# Recognition of a YfbM family protein by an antibody Fv

The target was a bacterial protein of the YfbM family. Its site was a largely helical surface, where alanine, leucine and phenylalanine side chains lay among charged neighbours.

Target sequence: MGMSGNYFRTSESTVEKIRRGEIALSDLIYDKAEKEHIVDIDKAWHAIQFTLTGASYGGDDDNIFSRLVLSGNTLLEEDDDEFSSMLMAVPDVKALAAALALLTQEDFRERFNVQEMLENQIYPVTEDDDEEDFFEYVWDAVEELKEFFDDAAREGQAVIFYVM

The binder was an antibody Fv, made of heavy-chain (HC) and light-chain (LC) variable domains.

Starting design: VH: EVQLVQSGAEVKKPGSSVKVSCKASGYTFDDYAISWVRQAPGQGLEWMGVIVPYSGYTNYAQKFQGRVTITADESTSTAYMELSSLRSEDTAVYYCARAGKKPSKDLAYWGQGTLVTVSS VL: NFMLTQPHSVSESPGKTVTISCTRSSGSIRSYGVQWYQQRPGSAPTTVIYENNKRPSGVPDRFSGSIDSSSNSASLTISGLKTEDEADYYCQSLNFDTLSMVFGGGTKLTVL

Co-folded model of the target and the binder:
């Protein structure tokens, strides 16, 4: 059993409805009509967080990638949040799309460090992982996020990150 | 044949604003970011900011934050840079420049430059 | 934030080789590539090197770029100098944290 990171792109008005309790996030993410607005990056989310920010959670306010995964900007109050969800508002989505578009595989490889991930207990890295196989696994997820955030930015959408 | 054609030279008084245009042709305007770079007489190049037309994303150098506004009009393939609260030290040639191929980090195509002179 | 520092001027004779340095003040020079621009008087800049060592079409192969991690610097090397190479040269890199472009202060190349 693993923890999968997911991103859901939707309108600002839908986000407001969720925060007011008029609809539940579960009503949308399990709706087959919304499947094309969701990307599942599996277990790659923590390695992406660490590689891009140098921190296991949050990060430097000046680094836009601190908002990509574990930002601390929760969508709902703790008691109402069955998915531990985090909100990226439209301005952050546009900035993240621009930042992801500039990021090359070579740039990411320069920052990617499995030994540091082990030292910082980054999920799901273990000593048994093949470094190149794990890099390719994580980079494939970054490529999916590039396309996802480009689509969201073009549509003026907000994004919700959640763990299942 | 990518071209960036800028509006003509301007003379401005301190405290006023200037808006420089940059009309693009020869490519799909929305697909490429446009940066603005200035050069004071006898000085080096200074990056001011960027716009990504397809999303409307803008980013400004901290030095100009609060005084610069960069916009794009997709229907006319034109980017604009507006600088407010002008001072004499804002006298410079202002360039628009388009990024190269994605994800290129260079400025591959430049406009001809627009001289803005700020004097009392 | 970081700065890119270039010598103010360099000079060399036709046929010789010149190297212009670009030193990064903090963070690795290897991050996000280094670009080099040539600017002749009265003209907009043009790219002569991008991504550390790549030449755009039409730029002669006597222009080359390199990175030295130990000194945290980039270099533009021009061999077989010609009088037409007399210009200002700027290095540029991306600040990944702020998504901003940083230019070096510029180097005036004189060909004597």
């Amino acid at each position: 059993m693993g923890m999968s990171g997911n991103y859901f792109r939707t309108s600002e008005s839908t986000v407001e409805k969720i925060r007011r309790g008029e609809i539940a996030l579960s009503d949308l993410i399990y709706d087959k009509a919304e499947k094309e607005h969701i990307v599942d990056i599996d277990k790659a989310w923590h390695a992406i967080q660490f590689t891009l920010t140098g921190a296991s959670y949050g990060g430097d306010d000046d680094n836009i990638f601190s908002r990509l995964v574990l930002s601390g900007n929760t969508l709902l109050e703790e008691d109402d949040d069955e998915f531990s969800s985090m909100l990226m508002a439209v301005p952050d989505v546009k900035a993240l799309a621009a930042a992801l578009a500039l990021l090359t595989q070579e740039d990411f490889r320069e920052r990617f460090n499995v030994q540091e991930m082990l030292e910082n207990q980054i999920y799901p890295v273990t000593e048994d992982d093949d470094e190149e196989d794990f890099f390719e696994y994580v980079w494939d997820a970054v490529e999916e996020l590039k396309e996802f955030f480009d689509d969201a930015a073009r549509e003026g959408q907000a994004v919700i990150f959640y763990v299942m | 044949e990518v071209q960036l054609v800028q509006s003509g030279a301007e003379v401005k008084k301190p405290g006023s604003s200037v808006k420089v245009s940059c009309k693009a042709s020869g490519y799909t305007f929305d697909d490429y970011a446009i940066s603005w770079v200035r050069q004071a007489p006898g000085q080096g190049l200074e990056w001011m900011g960027v716009i990504v037309p397809y999303s409307g994303y803008t980013n400004y150098a901290q030095k100009f934050q609060g005084r610069v506004t960069i916009t794009a009009d997709e229907s006319t393939s034109t980017a604009y840079m507006e600088l407010s609260s002008l001072r004499s030290e804002d006298t410079a040639v202002y360039y628009c420049a388009r990024a190269g191929k994605k994800p290129s980090k260079d400025l591959a195509y430049w406009g001809q430059g627009t001289l803005v002179t700020v004097s009392s | 934030n970081f700065m890119l520092t270039q010598p103010h001027s360099v000079s060399e004779s036709p046929g010789k080789t010149v190297t212009i340095s670009c030193t990064r003040s903090s963070g690795s020079i290897r991050s996000y590539g280094v670009q080099w621009y040539q600017q002749r008087p009265g003209s907009a800049p043009t790219t002569v090197i991008y991504e550390n060592n790549k030449r755009p079409s039409g730029v002669p192969d006597r222009f080359s770029g390199s990175i030295d991690s130990s000194s945290n610097s980039a270099s533009l090397t021009i061999s077989g100098l010609k009088t037409e190479d007399e210009a200002d040269y700027y290095c540029q890199s991306l600040n990944f944290d702020t998504l901003s472009m940083v230019f070096g202060g510029g180097t005036k190349l004189t060909v004597l």

Numbering is sequential along each chain, and residues without an HC or LC label belong to the target. At the start, CDR-H2 lay against Lys94, Ala95, Ala98 and the Asp150 region, while CDR-H3 reached Leu102 and Asp107. CDR-L1 faced Glu110 and Arg111, and CDR-L3 met Phe65, Ala99 and Leu103. All structures and binding outcomes here were computed, and none came from an assay.

## Round 1: LC Y32D

LC Tyr32, in CDR-L1, rested against Asp107 and hydrogen-bonded to Arg111. When aspartate was tried there, binding rose in the model, and the variant became the current lead.

The aspartate made no lasting contact with the target. Nearby, LC Leu94 reached Leu102, and LC Phe96 exchanged Phe65 for Asp107. Removing the bulky ring may have let CDR-L3 settle differently.

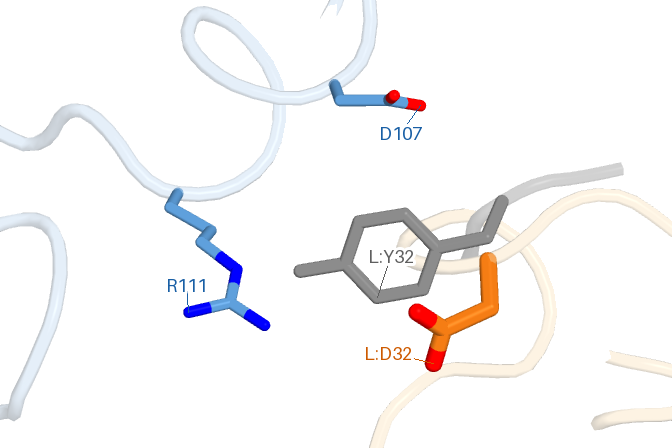
LC Y32D beside Asp107 and Arg111, with the old side chain gray, the new one orange and target residues blue. These views use one predicted model apiece and draw its polar contacts as dashes; the description keeps to bonds found in a majority of the models.

## Round 2: LC R30K

In the current lead, LC Arg30 of CDR-L1 lay against Glu110. With lysine in its place, the complex was predicted to form about as readily, and the lead stood.

Lysine kept the contact and formed a salt bridge with Glu110. One long cationic side chain apparently served as well as another.

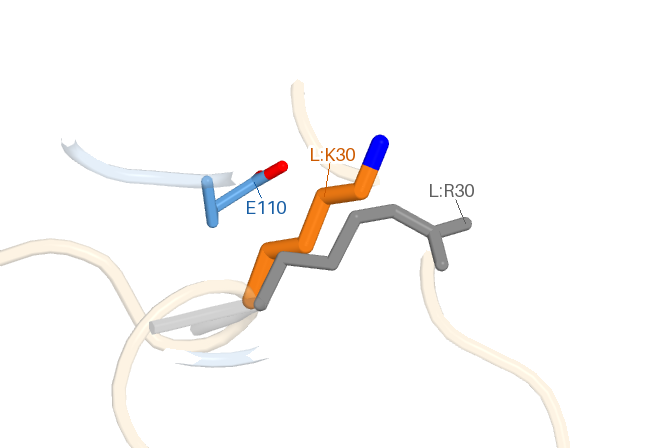
LC R30K beside target Glu110.

## Round 3: LC R30S

The same arginine beside Glu110 was next shortened to serine. Predicted affinity stayed about the same, and arginine was retained.

Serine only grazed Glu110. This suggested that the contact contributed little overall, as often happens when attraction between charges is offset by the cost of shedding water.

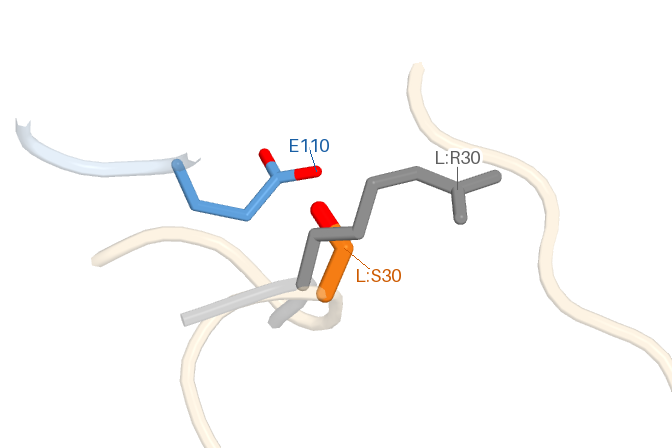
LC R30S beside target Glu110.

## Round 4: HC Y57I

HC Tyr57, in CDR-H2, covered Lys94, Ala95 and Ala98. Isoleucine was substituted, and modelled binding dropped sharply, so the change was discarded.

The variant could not be placed reliably on the target. A flat ring can spread over alanine methyl groups and the hydrocarbon stem of a lysine, which a shorter, branched side chain probably could not do.

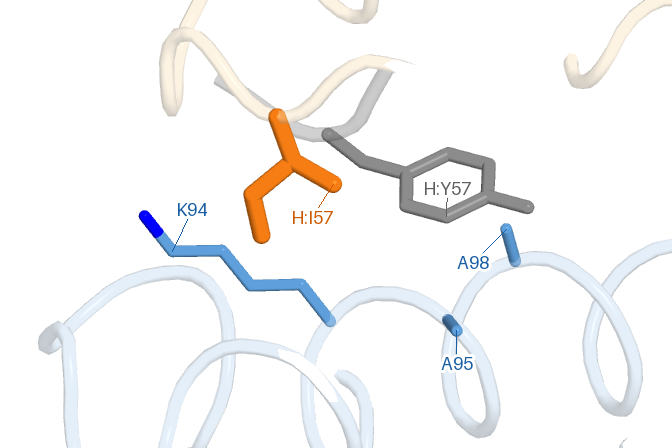
HC Y57I laid onto the earlier design's pose, with target Lys94, Ala95 and Ala98.

## Round 5: LC T98A and L99S

In CDR-L3, LC Thr98 touched Asp62, and LC Leu99 sat against Ala98 and Ala99. With alanine and serine in their respective places, the complex was expected to form far less readily. Neither change was kept.

No dependable binding geometry emerged. Serine may have left a nonpolar patch uncovered, and alanine may have altered the loop, but the two effects could not be separated.

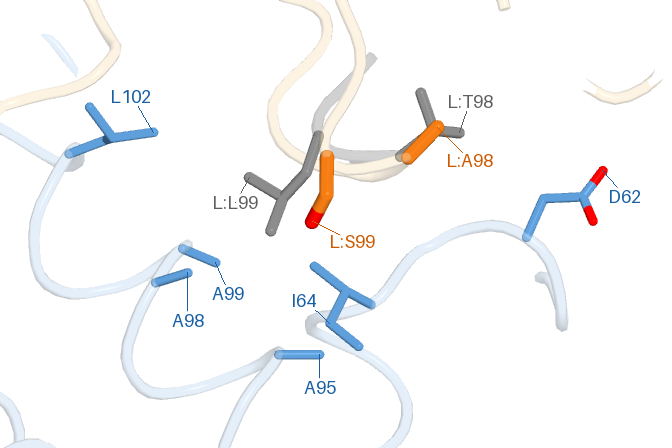
LC T98A and L99S laid onto the earlier design's pose, with target Asp62, Ile64, Ala98, Ala99 and Leu102.

## Round 6: HC S104M

HC Ser104, in CDR-H3, only brushed Leu102. Predicted affinity for the methionine variant went down steeply, and serine stayed.

The new contacts could not be established. Although methionine suits a leucine neighbour chemically, there may have been no room for it, or the loop may have depended on a small polar residue.

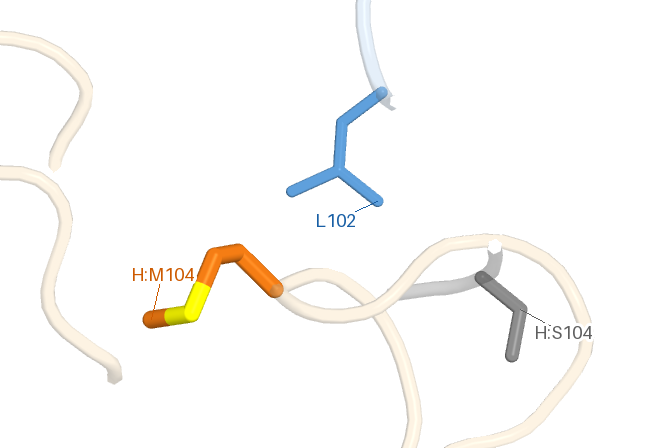
HC S104M superposed on the earlier design's pose, beside target Leu102.

## Round 7: LC T98G

LC Thr98, the neighbour of Asp62, was changed on its own to glycine. Computed binding fell far below that of the current lead, which was retained.

The variant's position on the target was uncertain. Glycine removes the side chain and frees the backbone, so it may have loosened CDR-L3. Given this sensitivity, the loss in round 5 could not simply be assigned to LC L99S.

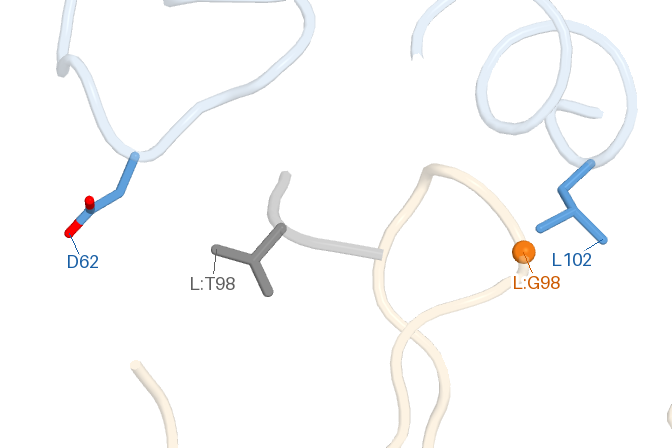
LC T98G laid onto the earlier design's pose, with target Asp62 and Leu102.

## Round 8: HC Y57L

Leucine replaced HC Tyr57 over Lys94, Ala95 and Ala98. The complex was predicted to form much less readily, and the change was set aside.

As with isoleucine, no convincing arrangement was found. Two differently branched side chains had now fared alike, which suggested that hydrophobicity alone could not replace the tyrosine.

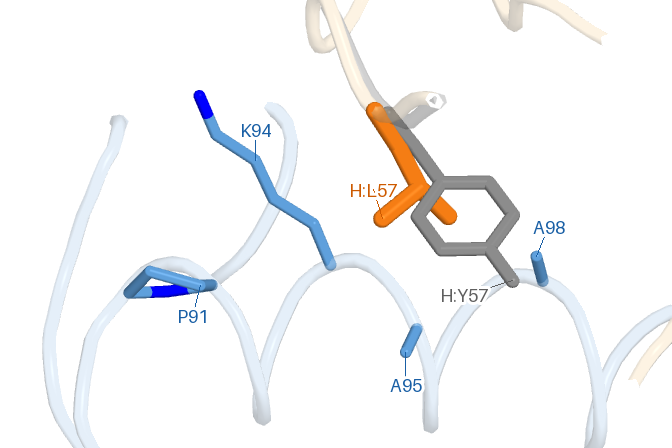
HC Y57L superposed on the earlier design's pose, with target Pro91, Lys94, Ala95 and Ala98.

## Round 9: LC L99V

LC Leu99, which lay on Ala98 and Ala99, was shortened to valine. Predicted affinity went up, and the change joined LC Y32D in the current lead.

Valine kept both alanine contacts and added Ile64 and Leu102. LC Phe96 regained Phe65, HC Lys102 met Ala101, and HC Pro103 moved from Ala101 to Thr104. A more compact side chain that was still nonpolar probably let the surfaces fit more closely.

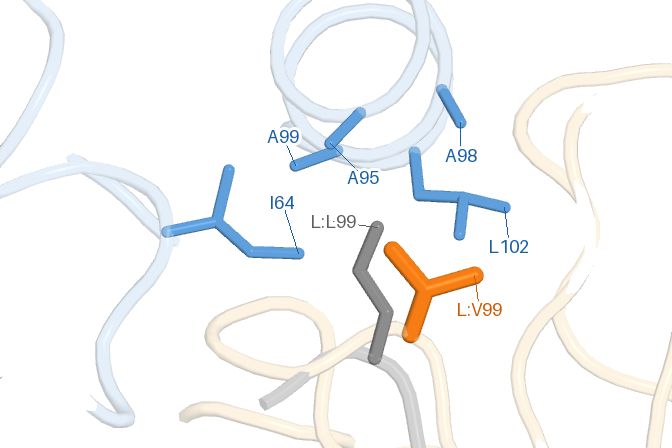
LC L99V among target Ile64, Ala95, Ala98, Ala99 and Leu102.

## Round 10: HC S55G

HC Ser55, in CDR-H2, touched Lys94 and Ala153 and made a backbone hydrogen bond with Lys94. Glycine was tried, and binding dropped heavily in the model. Serine was kept.

The predicted structure was too uncertain to show new contacts. Glycine can still make backbone hydrogen bonds, so lost packing or added flexibility offered a plausible explanation.

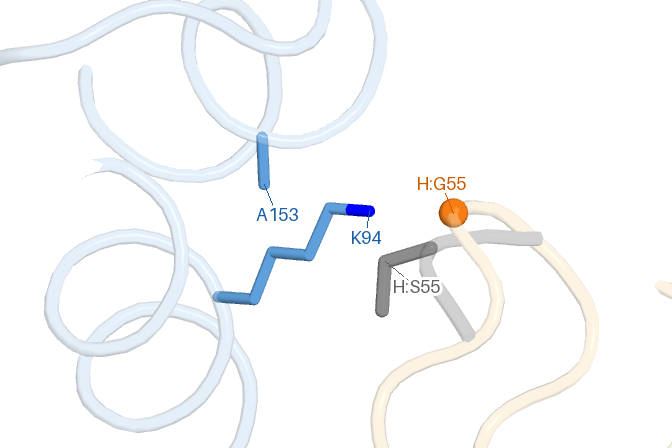
HC S55G with target Lys94 and Ala153.

## Round 11: LC L94I

LC Leu94, in CDR-L3, leaned on Leu102. With its isomer isoleucine there, the complex was expected to form far less readily, and the lead was unchanged.

Isoleucine scarcely reached Leu102. HC Pro103 also lost Leu102, HC Lys102 lost Ala101, and LC Phe96 lost Phe65. Branching closer to the backbone seemingly disturbed packing across both chains, and a new salt bridge between LC Asp32 and Arg111 did not compensate.

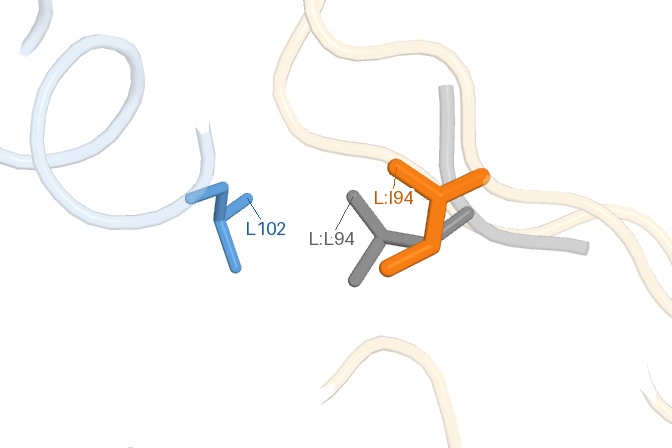
LC L94I beside target Leu102.

## Round 12: HC Y54M and S55D

In CDR-H2, HC Tyr54 hydrogen-bonded to Asp150 and lay against Arg154, while HC Ser55 met Lys94 and Ala153. They became methionine and aspartate, respectively. Predicted affinity was essentially unchanged, and the pair was not adopted.

Methionine kept the Arg154 contact without the hydrogen bond, and aspartate preserved the serine's contacts, including the backbone bond. HC Lys102 left Ala101 but also drew away from the like charge of Arg154. Either the bond to Asp150 mattered little, or losses and gains cancelled.

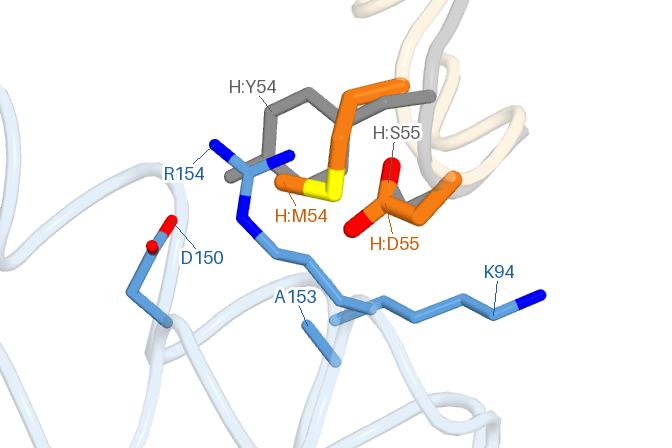
HC Y54M and S55D with target Lys94, Asp150, Ala153 and Arg154.

## Round 13: LC T98K

In the current lead, LC Thr98 made only glancing contact with Asp62 and Ile64. When lysine was tried, modelled binding dropped, so threonine remained.

Lysine rested against Asp62, and LC Asp32 paired with Arg111. However, LC Val99 lost Ile64 and Leu102, and HC Lys102 lost Ala101. Together with the glycine result, this suggested that threonine helped shape the loop and position the neighbouring residue.

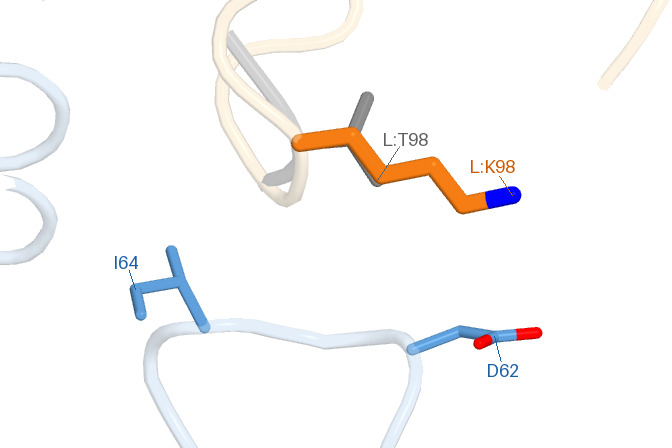
LC T98K with target Asp62 and Ile64.

## Round 14: HC K102N

HC Lys102, in CDR-H3, touched Ala101 and sat near the similarly charged Arg154. With neutral asparagine there, the complex was predicted to form much less readily. The change was dropped.

No trustworthy structure resulted, and the earlier contacts did not explain so large a loss. Any relief of charge repulsion was apparently outweighed, perhaps by an effect on loop shape.

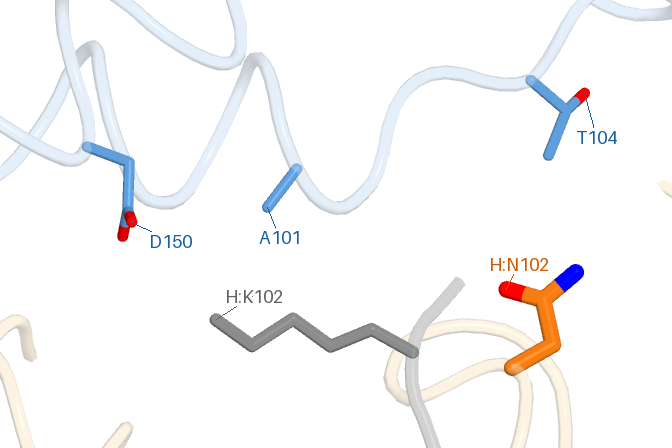
HC K102N with target Ala101, Thr104 and Asp150.

## Round 15: HC Y57I

Isoleucine again replaced HC Tyr57 over Lys94, Ala95 and Ala98, this time in a lead carrying LC L99V. Predicted affinity went down sharply, and the lead stood.

Once more, the binder had no well-defined placement. The revised CDR-L3 packing apparently could not make up for losing the ring in CDR-H2.

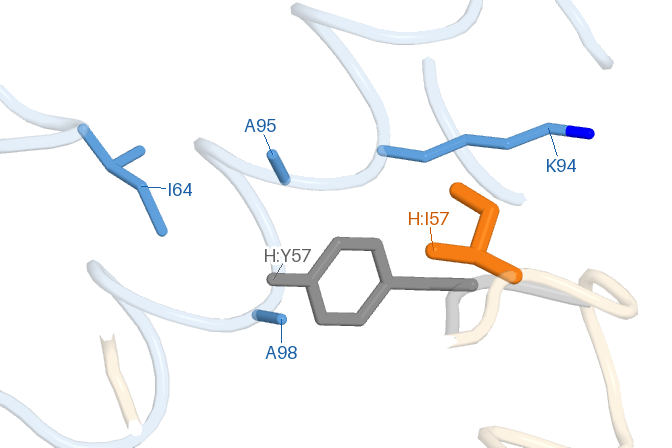
HC Y57I laid onto the earlier design's pose, with target Ile64, Lys94, Ala95 and Ala98.

## Round 16: HC Y57F and LC F96L

HC Tyr57 covered Lys94, Ala95 and Ala98, while LC Phe96 of CDR-L3 touched Phe65, Leu102, Leu103, Asp107 and Arg111. They were changed to phenylalanine and leucine, respectively. Binding rose in the model, and both changes entered the current lead.

HC Phe57 kept the tyrosine's contacts, suggesting that the hydroxyl was dispensable. LC Leu96 gave up Arg111, gained Ala99 and kept the rest, perhaps fitting the nonpolar patch better. HC Pro103 returned from Thr104 to Ala101, and HC Lys102 left both Ala101 and Arg154. Neither change was tested alone, so the gain could be credited only to the pair.

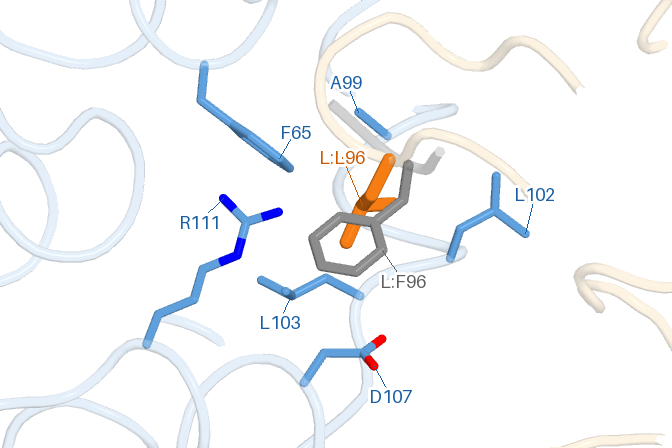
LC F96L among target Phe65, Ala99, Leu102, Leu103, Asp107 and Arg111.

## The resulting design

The best design combined HC Y57F with LC Y32D, F96L and L99V. It was predicted to bind far better than the starting Fv, and its interface was modelled with confidence.

Final design: VH: EVQLVQSGAEVKKPGSSVKVSCKASGYTFDDYAISWVRQAPGQGLEWMGVIVPYSGFTNYAQKFQGRVTITADESTSTAYMELSSLRSEDTAVYYCARAGKKPSKDLAYWGQGTLVTVSS VL: NFMLTQPHSVSESPGKTVTISCTRSSGSIRSDGVQWYQQRPGSAPTTVIYENNKRPSGVPDRFSGSIDSSSNSASLTISGLKTEDEADYYCQSLNLDTVSMVFGGGTKLTVL

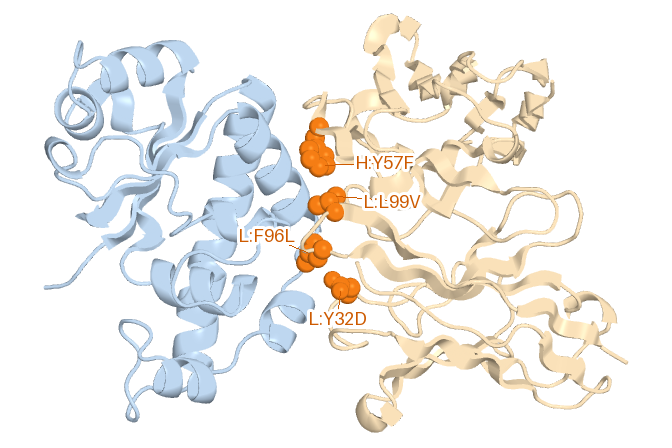
The whole final complex, with the target pale blue, the binder pale orange and side chains that differ from the start as orange spheres.

## What the target asked of a binder

The predictions favored closely fitted aliphatic side chains against Ile64, Phe65, Ala99, Leu102 and Leu103. LC Leu94, LC Leu96 and LC Val99 converged on Leu102, joined by HC Pro103 and HC Lys105. Shape mattered: leucine was preferred to isoleucine at LC 94, and valine to leucine at LC 99. In CDR-H2, the predictions favored an aromatic ring at HC 57 over Lys94, Ala95 and Ala98. HC 55 suited serine, with aspartate tolerated alongside methionine at HC 54.

Polar contacts completed the modelled interface. HC Lys105 paired with Asp107, and LC Asp97 paired with Arg111 while its backbone hydrogen-bonded to that of Ile64, although neither binder position was varied. LC 30 accepted arginine, lysine or serine, and LC 32 did better with aspartate than tyrosine. An added salt bridge was no guarantee of better predicted binding, particularly when packing was lost with it.

The predictions argued against leucine or isoleucine at HC 57, glycine at HC 55, and glycine or lysine at LC 98. They also disfavored methionine at HC 104 and asparagine at HC 102. LC Thr98, HC Ser104 and HC Lys102 touched the target only sparingly, yet every variant that replaced one of them had lower predicted affinity.